# Side-chain chemistry at a nanobody interface with a carboxypeptidase regulatory-like domain

A binder at this site must cover methionine and phenylalanine side chains on β-strands while accommodating nearby charges and glycine-rich loops. Burying the nonpolar surface risks stripping water from polar groups that then need partners. The target is a carboxypeptidase regulatory-like domain-containing protein from Pirellulaceae, and the binder is a 120-residue nanobody. All structures and binding effects described here come from computation rather than measurement.

Target sequence: MTGVVTKDGEPLGSVMVFFMPDPEKGNDGSMSRATTDSEGRYSLVFTGDGSTPGAVVGWHCVTVEDIASENFRGAGRPPEPRVGGVYMDPSHTPLKVEVVDGEQTIDLEVVGK

Starting nanobody: EVQLVESGGGLVQPGGSLRLSCAASGFTFSRAVMAWFRQAPGKEREFVAESYGSLLKSYGASVVGRFTMSRDDSKNTVYLQMNSLRAEDTAVYYCAADDVLLGNLEFDYWGQGTLVTVSS

The two are predicted to dock like this:
């Protein structure tokens, strides 16, 4: 399961994405996660077994966390986060997606404010 | 040096409860996915629970509703509260960590394990 993360139409690199099975929709099991490359592309792996590609079938709450400041290696202070706090809270994230059986591409858009 | 040290394992009767702890050091605990796995003799390792930050948690289907994972960032420690224990929960329980800043999306660090035996 793959996709692209964008903010306001632009690719978001160096963000971490979690797909948490949505318990309010009766879903359970391991989360899946990825980090995006410089073109905003991600490929999910299950966190539960550490390497299997994909995500459990069913509805997910999707969180996005900007990790560019944690990867900052330059002098001075790290850059400000590019992603709002609502995207880091699985109870309030607007990113809700349904994972289906088979090959799937899910693109994610973060709306900036 | 990274260390994960599990404790709290032991012998417990079916229906009983047990609380496991995992003390972590040598990496940035707040930026790690922390997880519990278990392995029974002759079986493959099984995912039990995972946590990232204070809000992201998930559980394996065989333990959901019975086990609760928590973390205390001030002590760099994660816990696994195991309730309504069954014989099939007998296993060595391992704490694991994936430091997300390494970027490889794998559990790089593992403890030595603590044995939980559920037997009447």

Numbering is sequential along each chain, without an antibody scheme. Each step modifies the working design, the best so far, and is compared with it.

## 1. Leu105 to Gln

Leu105, in the binder's CDR3, rests against target Arg33, Ala34 and Val45. Its substitution by Gln is flagged as a predicted affinity gain and is carried forward. Gln105 still touches Arg33 and Val45, adds a hydrogen bond to the Arg33 backbone, and pairs its own backbone with the target's Gly48–Gly50 loop. An amide probably suits the exposed main chain here better than a hydrocarbon does.

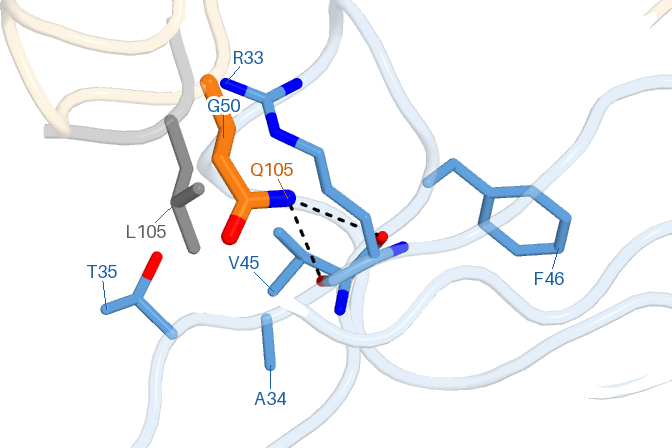
Leu105 to Gln near target Arg33, Ala34 and Val45, with the old side chain gray, the new one orange and target residues blue. In every panel, a dashed line is a polar contact in that particular model; the text follows the consensus of the predictions, so the two can differ.

## 2. Tyr52 to Glu and Leu56 to Ile

In CDR2, Tyr52 lies on target Met16 and Phe18 and hydrogen-bonds to Glu65, while Leu56 meets Phe18, Met20, Met31 and Pro90. For this variant, predicted affinity falls sharply. No reliable binding geometry emerges. Replacing a ring with a carboxylate beside target Glu65 is a plausible cause, although Ile56 may contribute.

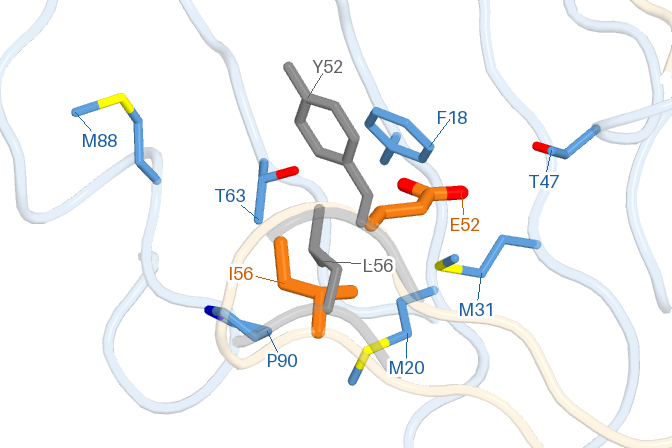
Tyr52 to Glu and Leu56 to Ile, overlaid on the earlier pose near target Phe18, Met20, Met31 and Pro90.

## 3. Ser58 to Thr

Ser58, in CDR2, hydrogen-bonds to the backbone of target Gly29. If it becomes Thr, binding is predicted to be poorer. Thr58 keeps the bond and reaches target Met20 and Met31, but binder Phe47 leaves Gly29, and binder Glu50 trades packing on Thr47 for a bond to Ser30. These mixed changes do not clearly explain the loss.

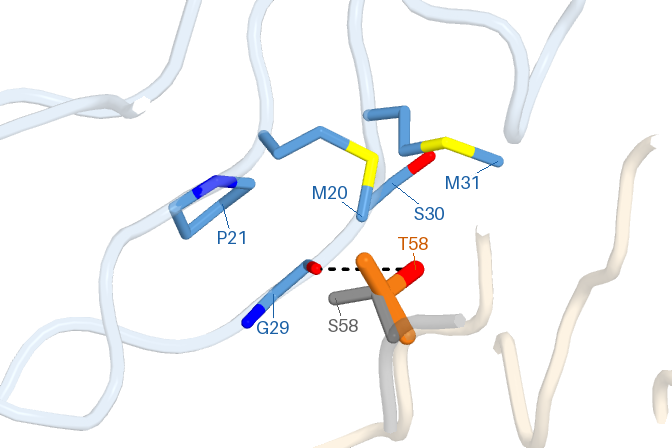
Ser58 to Thr beside target Met20, Gly29, Ser30 and Met31.

## 4. Tyr52 to Asp and Ser58 to Thr

Here Tyr52 gives up its place on target Met16, Phe18 and Glu65, and Ser58, the partner of target Gly29, is replaced again. Computed binding goes down steeply, leaving no dependable pose. Thr58 alone retained one, which implicates Asp52, a short acid poorly matched to a nonpolar patch bordered by glutamate.

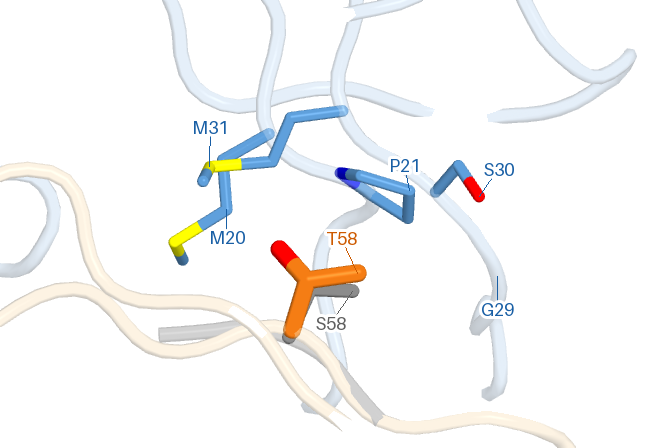
Ser58 to Thr, overlaid on the earlier pose near target Gly29, Ser30 and Met31.

## 5. Val33 to Tyr and Val100 to Glu

Binder Val33, in CDR1, touches target Phe18 and Thr47; Val100, in CDR3, touches target Met16 and Arg33. Upon both substitutions, the complex is predicted to form far less readily. The model settles on no trustworthy arrangement. Tyrosine may overfill a small space, or glutamate may be costly to bury against Met16 despite the neighboring arginine.

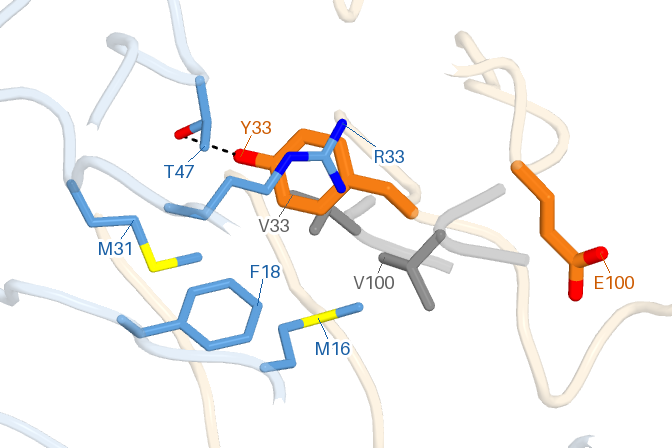
Val33 to Tyr and Val100 to Glu near target Met16, Phe18, Arg33 and Thr47.

## 6. Tyr52 to Val and Leu55 to Ile

Tyr52 spans target Met16, Phe18 and Glu65, and its CDR2 neighbor Leu55 leans on target Asp89 and Pro90. With Val and Ile in their places, the modelled hold loosens greatly. Again the binder cannot be placed with confidence. Valine lacks tyrosine's reach and hydroxyl, suggesting that hydrophobicity alone is insufficient, though Ile55 may share responsibility.

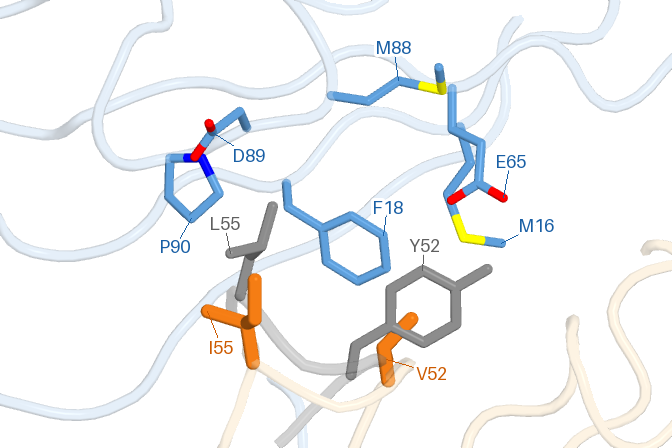
Tyr52 to Val and Leu55 to Ile near target Met16, Phe18, Glu65 and Pro90.

## 7. Glu50 to Ile

Glu50, in CDR2, contacts target Met31 and Thr47 and hydrogen-bonds to the Met31 backbone. Substitution by Ile registers as a predicted affinity loss. Ile50 preserves both packing contacts but cannot make the bond, and binder Phe47 moves from Gly29 and Ser30 to Gly48. The target's backbone probably needs a polar partner here.

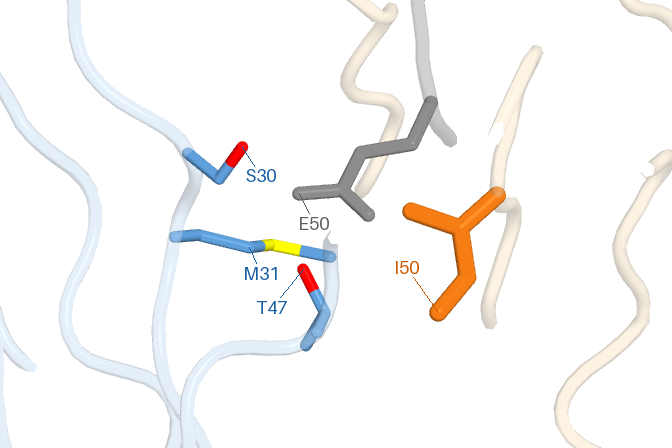
Glu50 to Ile beside target Ser30, Met31 and Thr47.

## 8. Leu56 to Phe and Lys57 to Met

Leu56 sits among target Phe18, Met20, Met31 and Pro90, whereas Lys57, also in CDR2, only grazes Met20. This variant's computed affinity falls far below that of the working design. No credible pose remains. A rigid ring may fit poorly in leucine's space, but an effect of Met57 cannot be excluded.

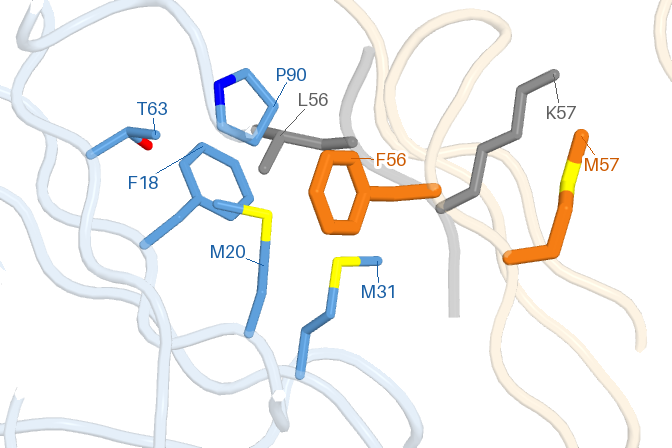
Leu56 to Phe and Lys57 to Met near target Phe18, Met20, Met31 and Pro90.

## 9. Tyr59 to Gln

Tyr59, at the end of CDR2, forms a backbone-to-backbone hydrogen bond with target Gly29. If Gln replaces it, binding is expected to be poorer. The bond disappears, as does binder Phe47's contact with Gly29, and Gln59 merely brushes the loop. The ring may act indirectly, by positioning the binder's main chain.

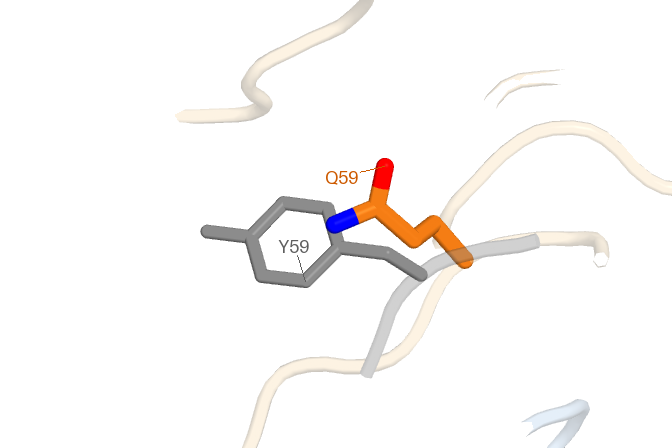
Tyr59 to Gln, with no target residue close enough to be drawn.

## 10. Tyr52 to Thr

This step changes only Tyr52, the binder's link to target Met16, Phe18 and Glu65. With Thr there, predicted binding goes down drastically. No convincing pose is found, so losing this tyrosine is enough to disrupt the model. Threonine retains a hydroxyl but is presumably too short to cover the patch or reach the glutamate.

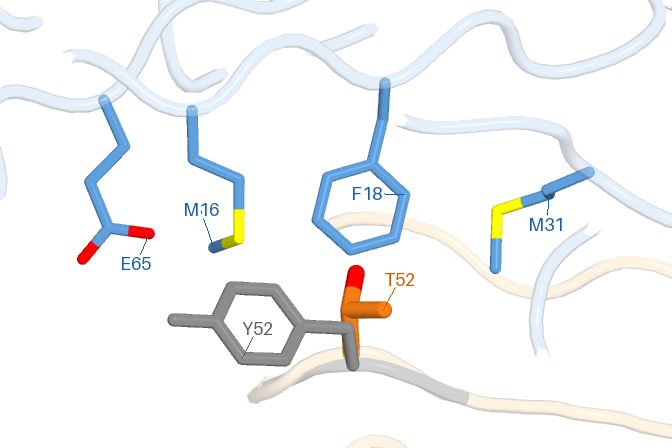
Tyr52 to Thr, overlaid on the earlier pose near target Met16, Phe18 and Glu65.

## 11. Tyr52 to Phe and Leu55 to Asn

Tyr52 offers its hydroxyl to target Glu65, and Leu55 covers target Asp89 and Pro90. Upon substitution by Phe and Asn, the modelled complex forms less readily. Phe52 keeps the ring's packing without the hydrogen bond, while Asn55 scarcely meets the target. Either loss could matter, but the surviving pose suggests that a ring preserves something the nonaromatic replacements do not.

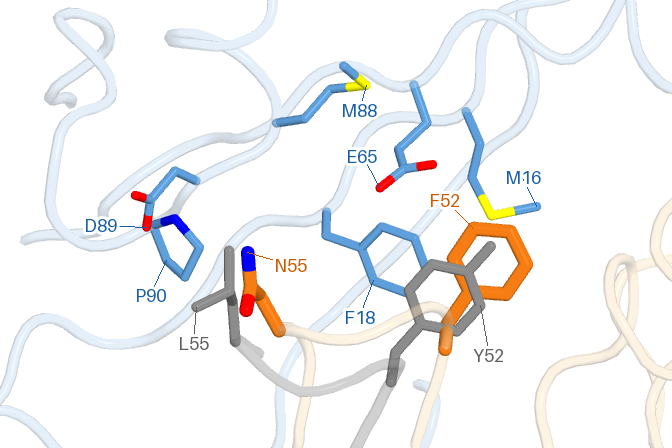
Tyr52 to Phe and Leu55 to Asn near target Met16, Phe18, Glu65 and Pro90.

## 12. Val33 to Ile and Asp98 to Gln

Binder Val33 contacts target Phe18 and Thr47, and Asp98, in CDR3, forms a salt bridge with target Arg33. With Ile and Gln, the predicted hold tightens, and both are carried forward. Ile33 extends its packing to the arginine, while Gln98 replaces the salt bridge with a hydrogen bond. Fuller packing or cheaper burial of a neutral amide could explain the gain; neither substitution is tested alone.

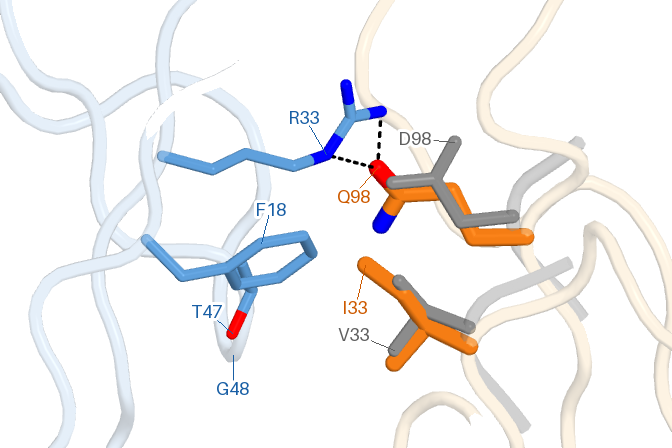
Val33 to Ile and Asp98 to Gln near target Phe18, Arg33 and Thr47.

## 13. Asn104 to Pro

Asn104, in CDR3, makes only glancing contact with target Gly50. Substitution by Pro is predicted to be roughly neutral for affinity, and Asn is retained. Pro104 settles against target Arg33 and Val45 while binder Gln105 loses its packing on Arg33, so one contact may simply offset another.

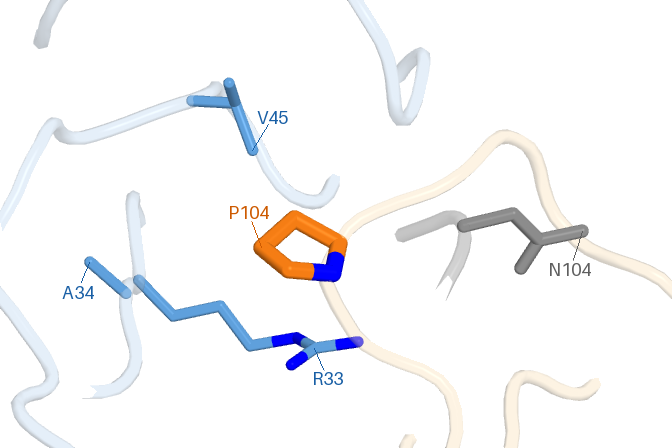
Asn104 to Pro near target Arg33, Ala34 and Val45, with the old binder overlaid on the new pose.

## 14. Leu56 to Arg and Tyr59 to Leu

Leu56 occupies the target's cluster of Phe18, Met20, Met31 and Pro90, and Tyr59 bonds through its backbone to target Gly29. For this variant, computed affinity falls. Arg56 gains a salt bridge to target Glu65 and a bond to the Met88 backbone, but the pose shifts and binder Arg31 loses its own bridge to Glu65. Leu59, like Gln59, lacks the Gly29 bond. The new polar contacts apparently fail to repay these losses.

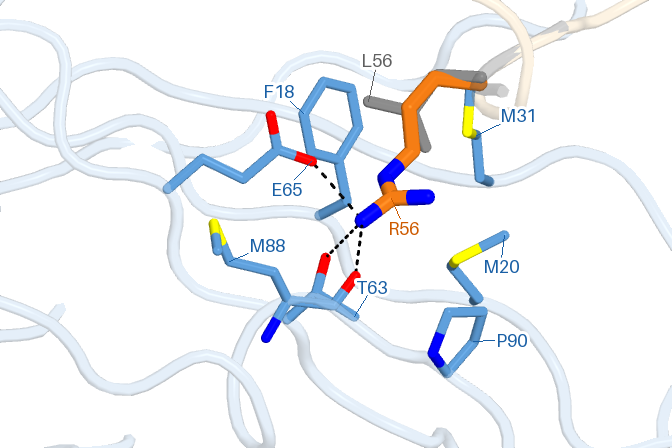
Leu56 to Arg near target Phe18, Glu65 and Met88, with the old binder overlaid on the new pose.

## 15. Leu101 to Pro

Leu101, in CDR3, lightly touches target Glu70. If it becomes Pro, predicted binding is poorer. New hydrogen bonds link the backbones of binder Pro101 and Asn104 to target Asn71 and Arg33, respectively, while binder Gln105 stops packing on Arg33. The contacts leave the decline unexplained; proline may constrain the loop unfavorably.

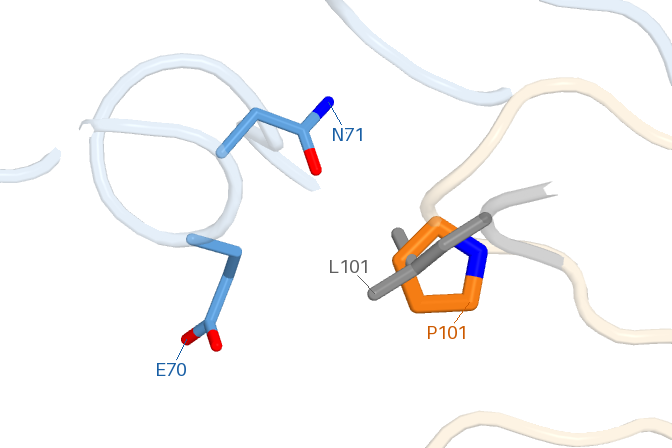
Leu101 to Pro beside target Glu70 and Asn71.

## 16. Ser58 to Thr and Glu106 to Gly

Ser58 bonds to the backbone of target Gly29, and Glu106, in CDR3, skims target Gly50. With Thr and Gly, computed binding goes up, and both join the working design. Thr58 keeps the bond and contacts target Ser30 and Met31. Gly106 has little direct contact, but the backbones of binder Val100 and Gly103 now bond to target Arg33. Glycine may let CDR3 settle, or relieve repulsion near target Asp49. Thr58 alone was unfavorable in an earlier background, so its contribution remains uncertain.

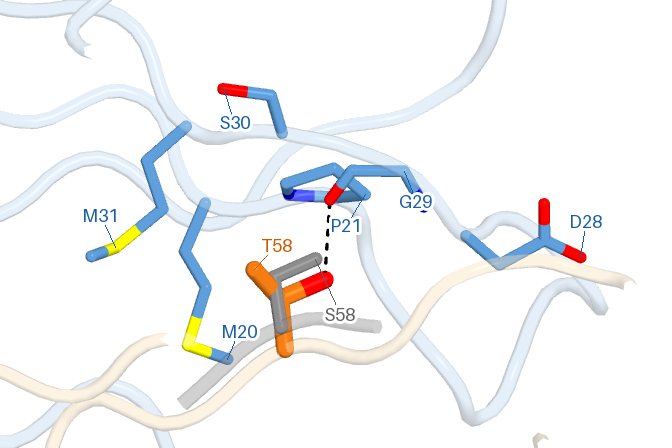
Ser58 to Thr beside target Gly29, Ser30 and Met31.

## 17. Tyr52 to Trp and Leu56 to Lys

Tyr52 covers target Met16 and Phe18 and bonds to Glu65, beside Leu56 in its nonpolar cluster. Upon substitution by Trp and Lys, the complex is expected to form much less readily. Yet Trp52 keeps tyrosine's contacts, and Lys56, though losing target Met31, bonds to Glu65 and the Met88 backbone. The contacts hardly explain so large a drop; burial of lysine's charge or tryptophan's bulk may be responsible.

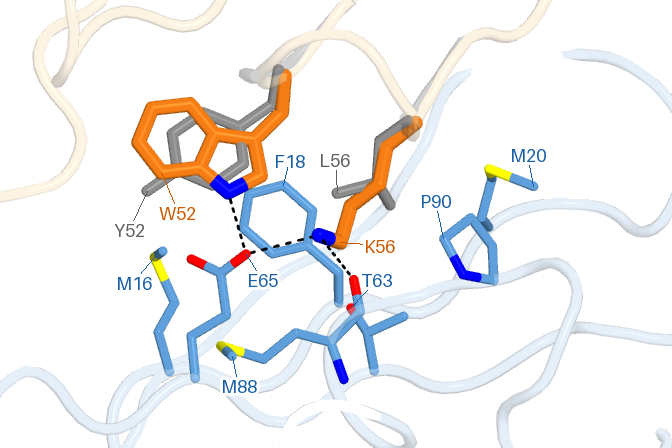
Tyr52 to Trp and Leu56 to Lys near target Met16, Phe18, Glu65 and Met88.

## 18. Tyr52 to Trp and Leu56 to Gly

The same binder pair, which together encloses target Phe18, now becomes Trp and Gly. The predicted hold loosens greatly. The pose shifts, Trp52 reaches target Ile67 but makes no hydrogen bond to Glu65, and Gly56 leaves the cluster largely uncovered. Lost packing is a likely cause, although tryptophan, common to this step and the previous one, may itself be unfavorable.

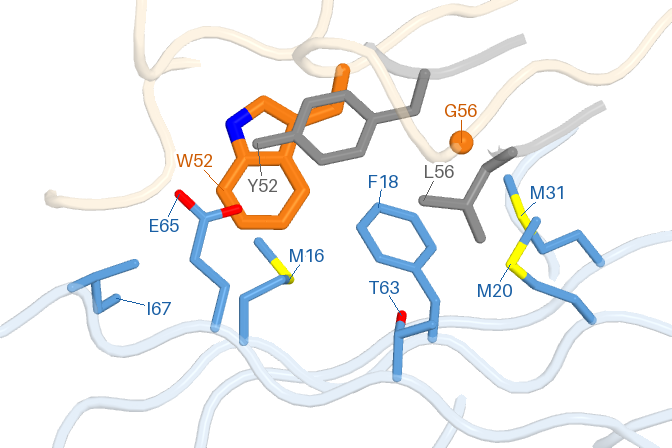
Tyr52 to Trp and Leu56 to Gly near target Phe18, Met31, Glu65 and Ile67.

## The resulting design and what the site favors

The best design comes from step 16 and combines Val33 to Ile, Ser58 to Thr, Asp98 to Gln, Leu105 to Gln and Glu106 to Gly. It is predicted to bind far better than the starting nanobody, with a confidently modelled interface.

Final nanobody: EVQLVESGGGLVQPGGSLRLSCAASGFTFSRAIMAWFRQAPGKEREFVAESYGSLLKTYGASVVGRFTMSRDDSKNTVYLQMNSLRAEDTAVYYCAAQDVLLGNQGFDYWGQGTLVTVSS

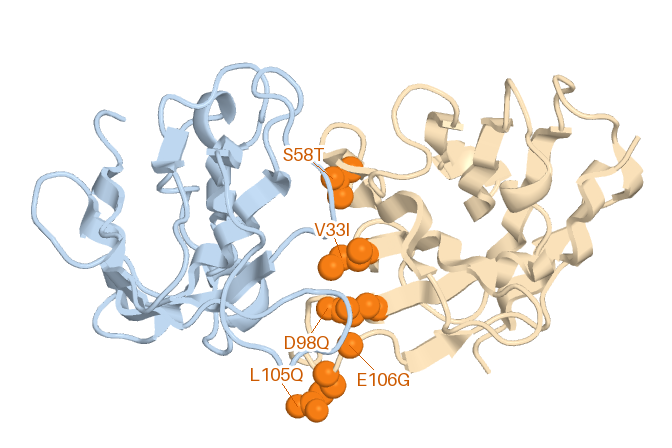
The final complex, with the target pale blue, the binder pale orange and side chains that differ from the start as orange spheres.

The predictions favor a nonpolar core supplied largely by CDR2. Binder position 52 is best served by tyrosine, covering target Met16 and Phe18 while bonding to Glu65. Leucines at 55 and 56 cover target Pro90 and the adjoining cluster, although their replacements were tested only in pairs. Medium-sized aliphatic residues at binder positions 33 and 100 complete the packing.

Around this core, the models favor hydrogen bonds to the target's backbone: binder Glu50 with Met31, and a hydroxyl at 58 and the main chain of Tyr59 with Gly29. Near target Arg33, they favor a CDR3 bearing neutral amides at 98 and 105, with glycine at 106, though only Gln105's benefit is isolated.

The predictions argue against small or acidic residues at binder position 52, a hydrocarbon at 50, loss of the ring at 59 and proline at 101. Paired substitutions also caution against tryptophan at 52, Tyr33 with Glu100, and charge, a ring or a cavity at 56, even where a new salt bridge appears.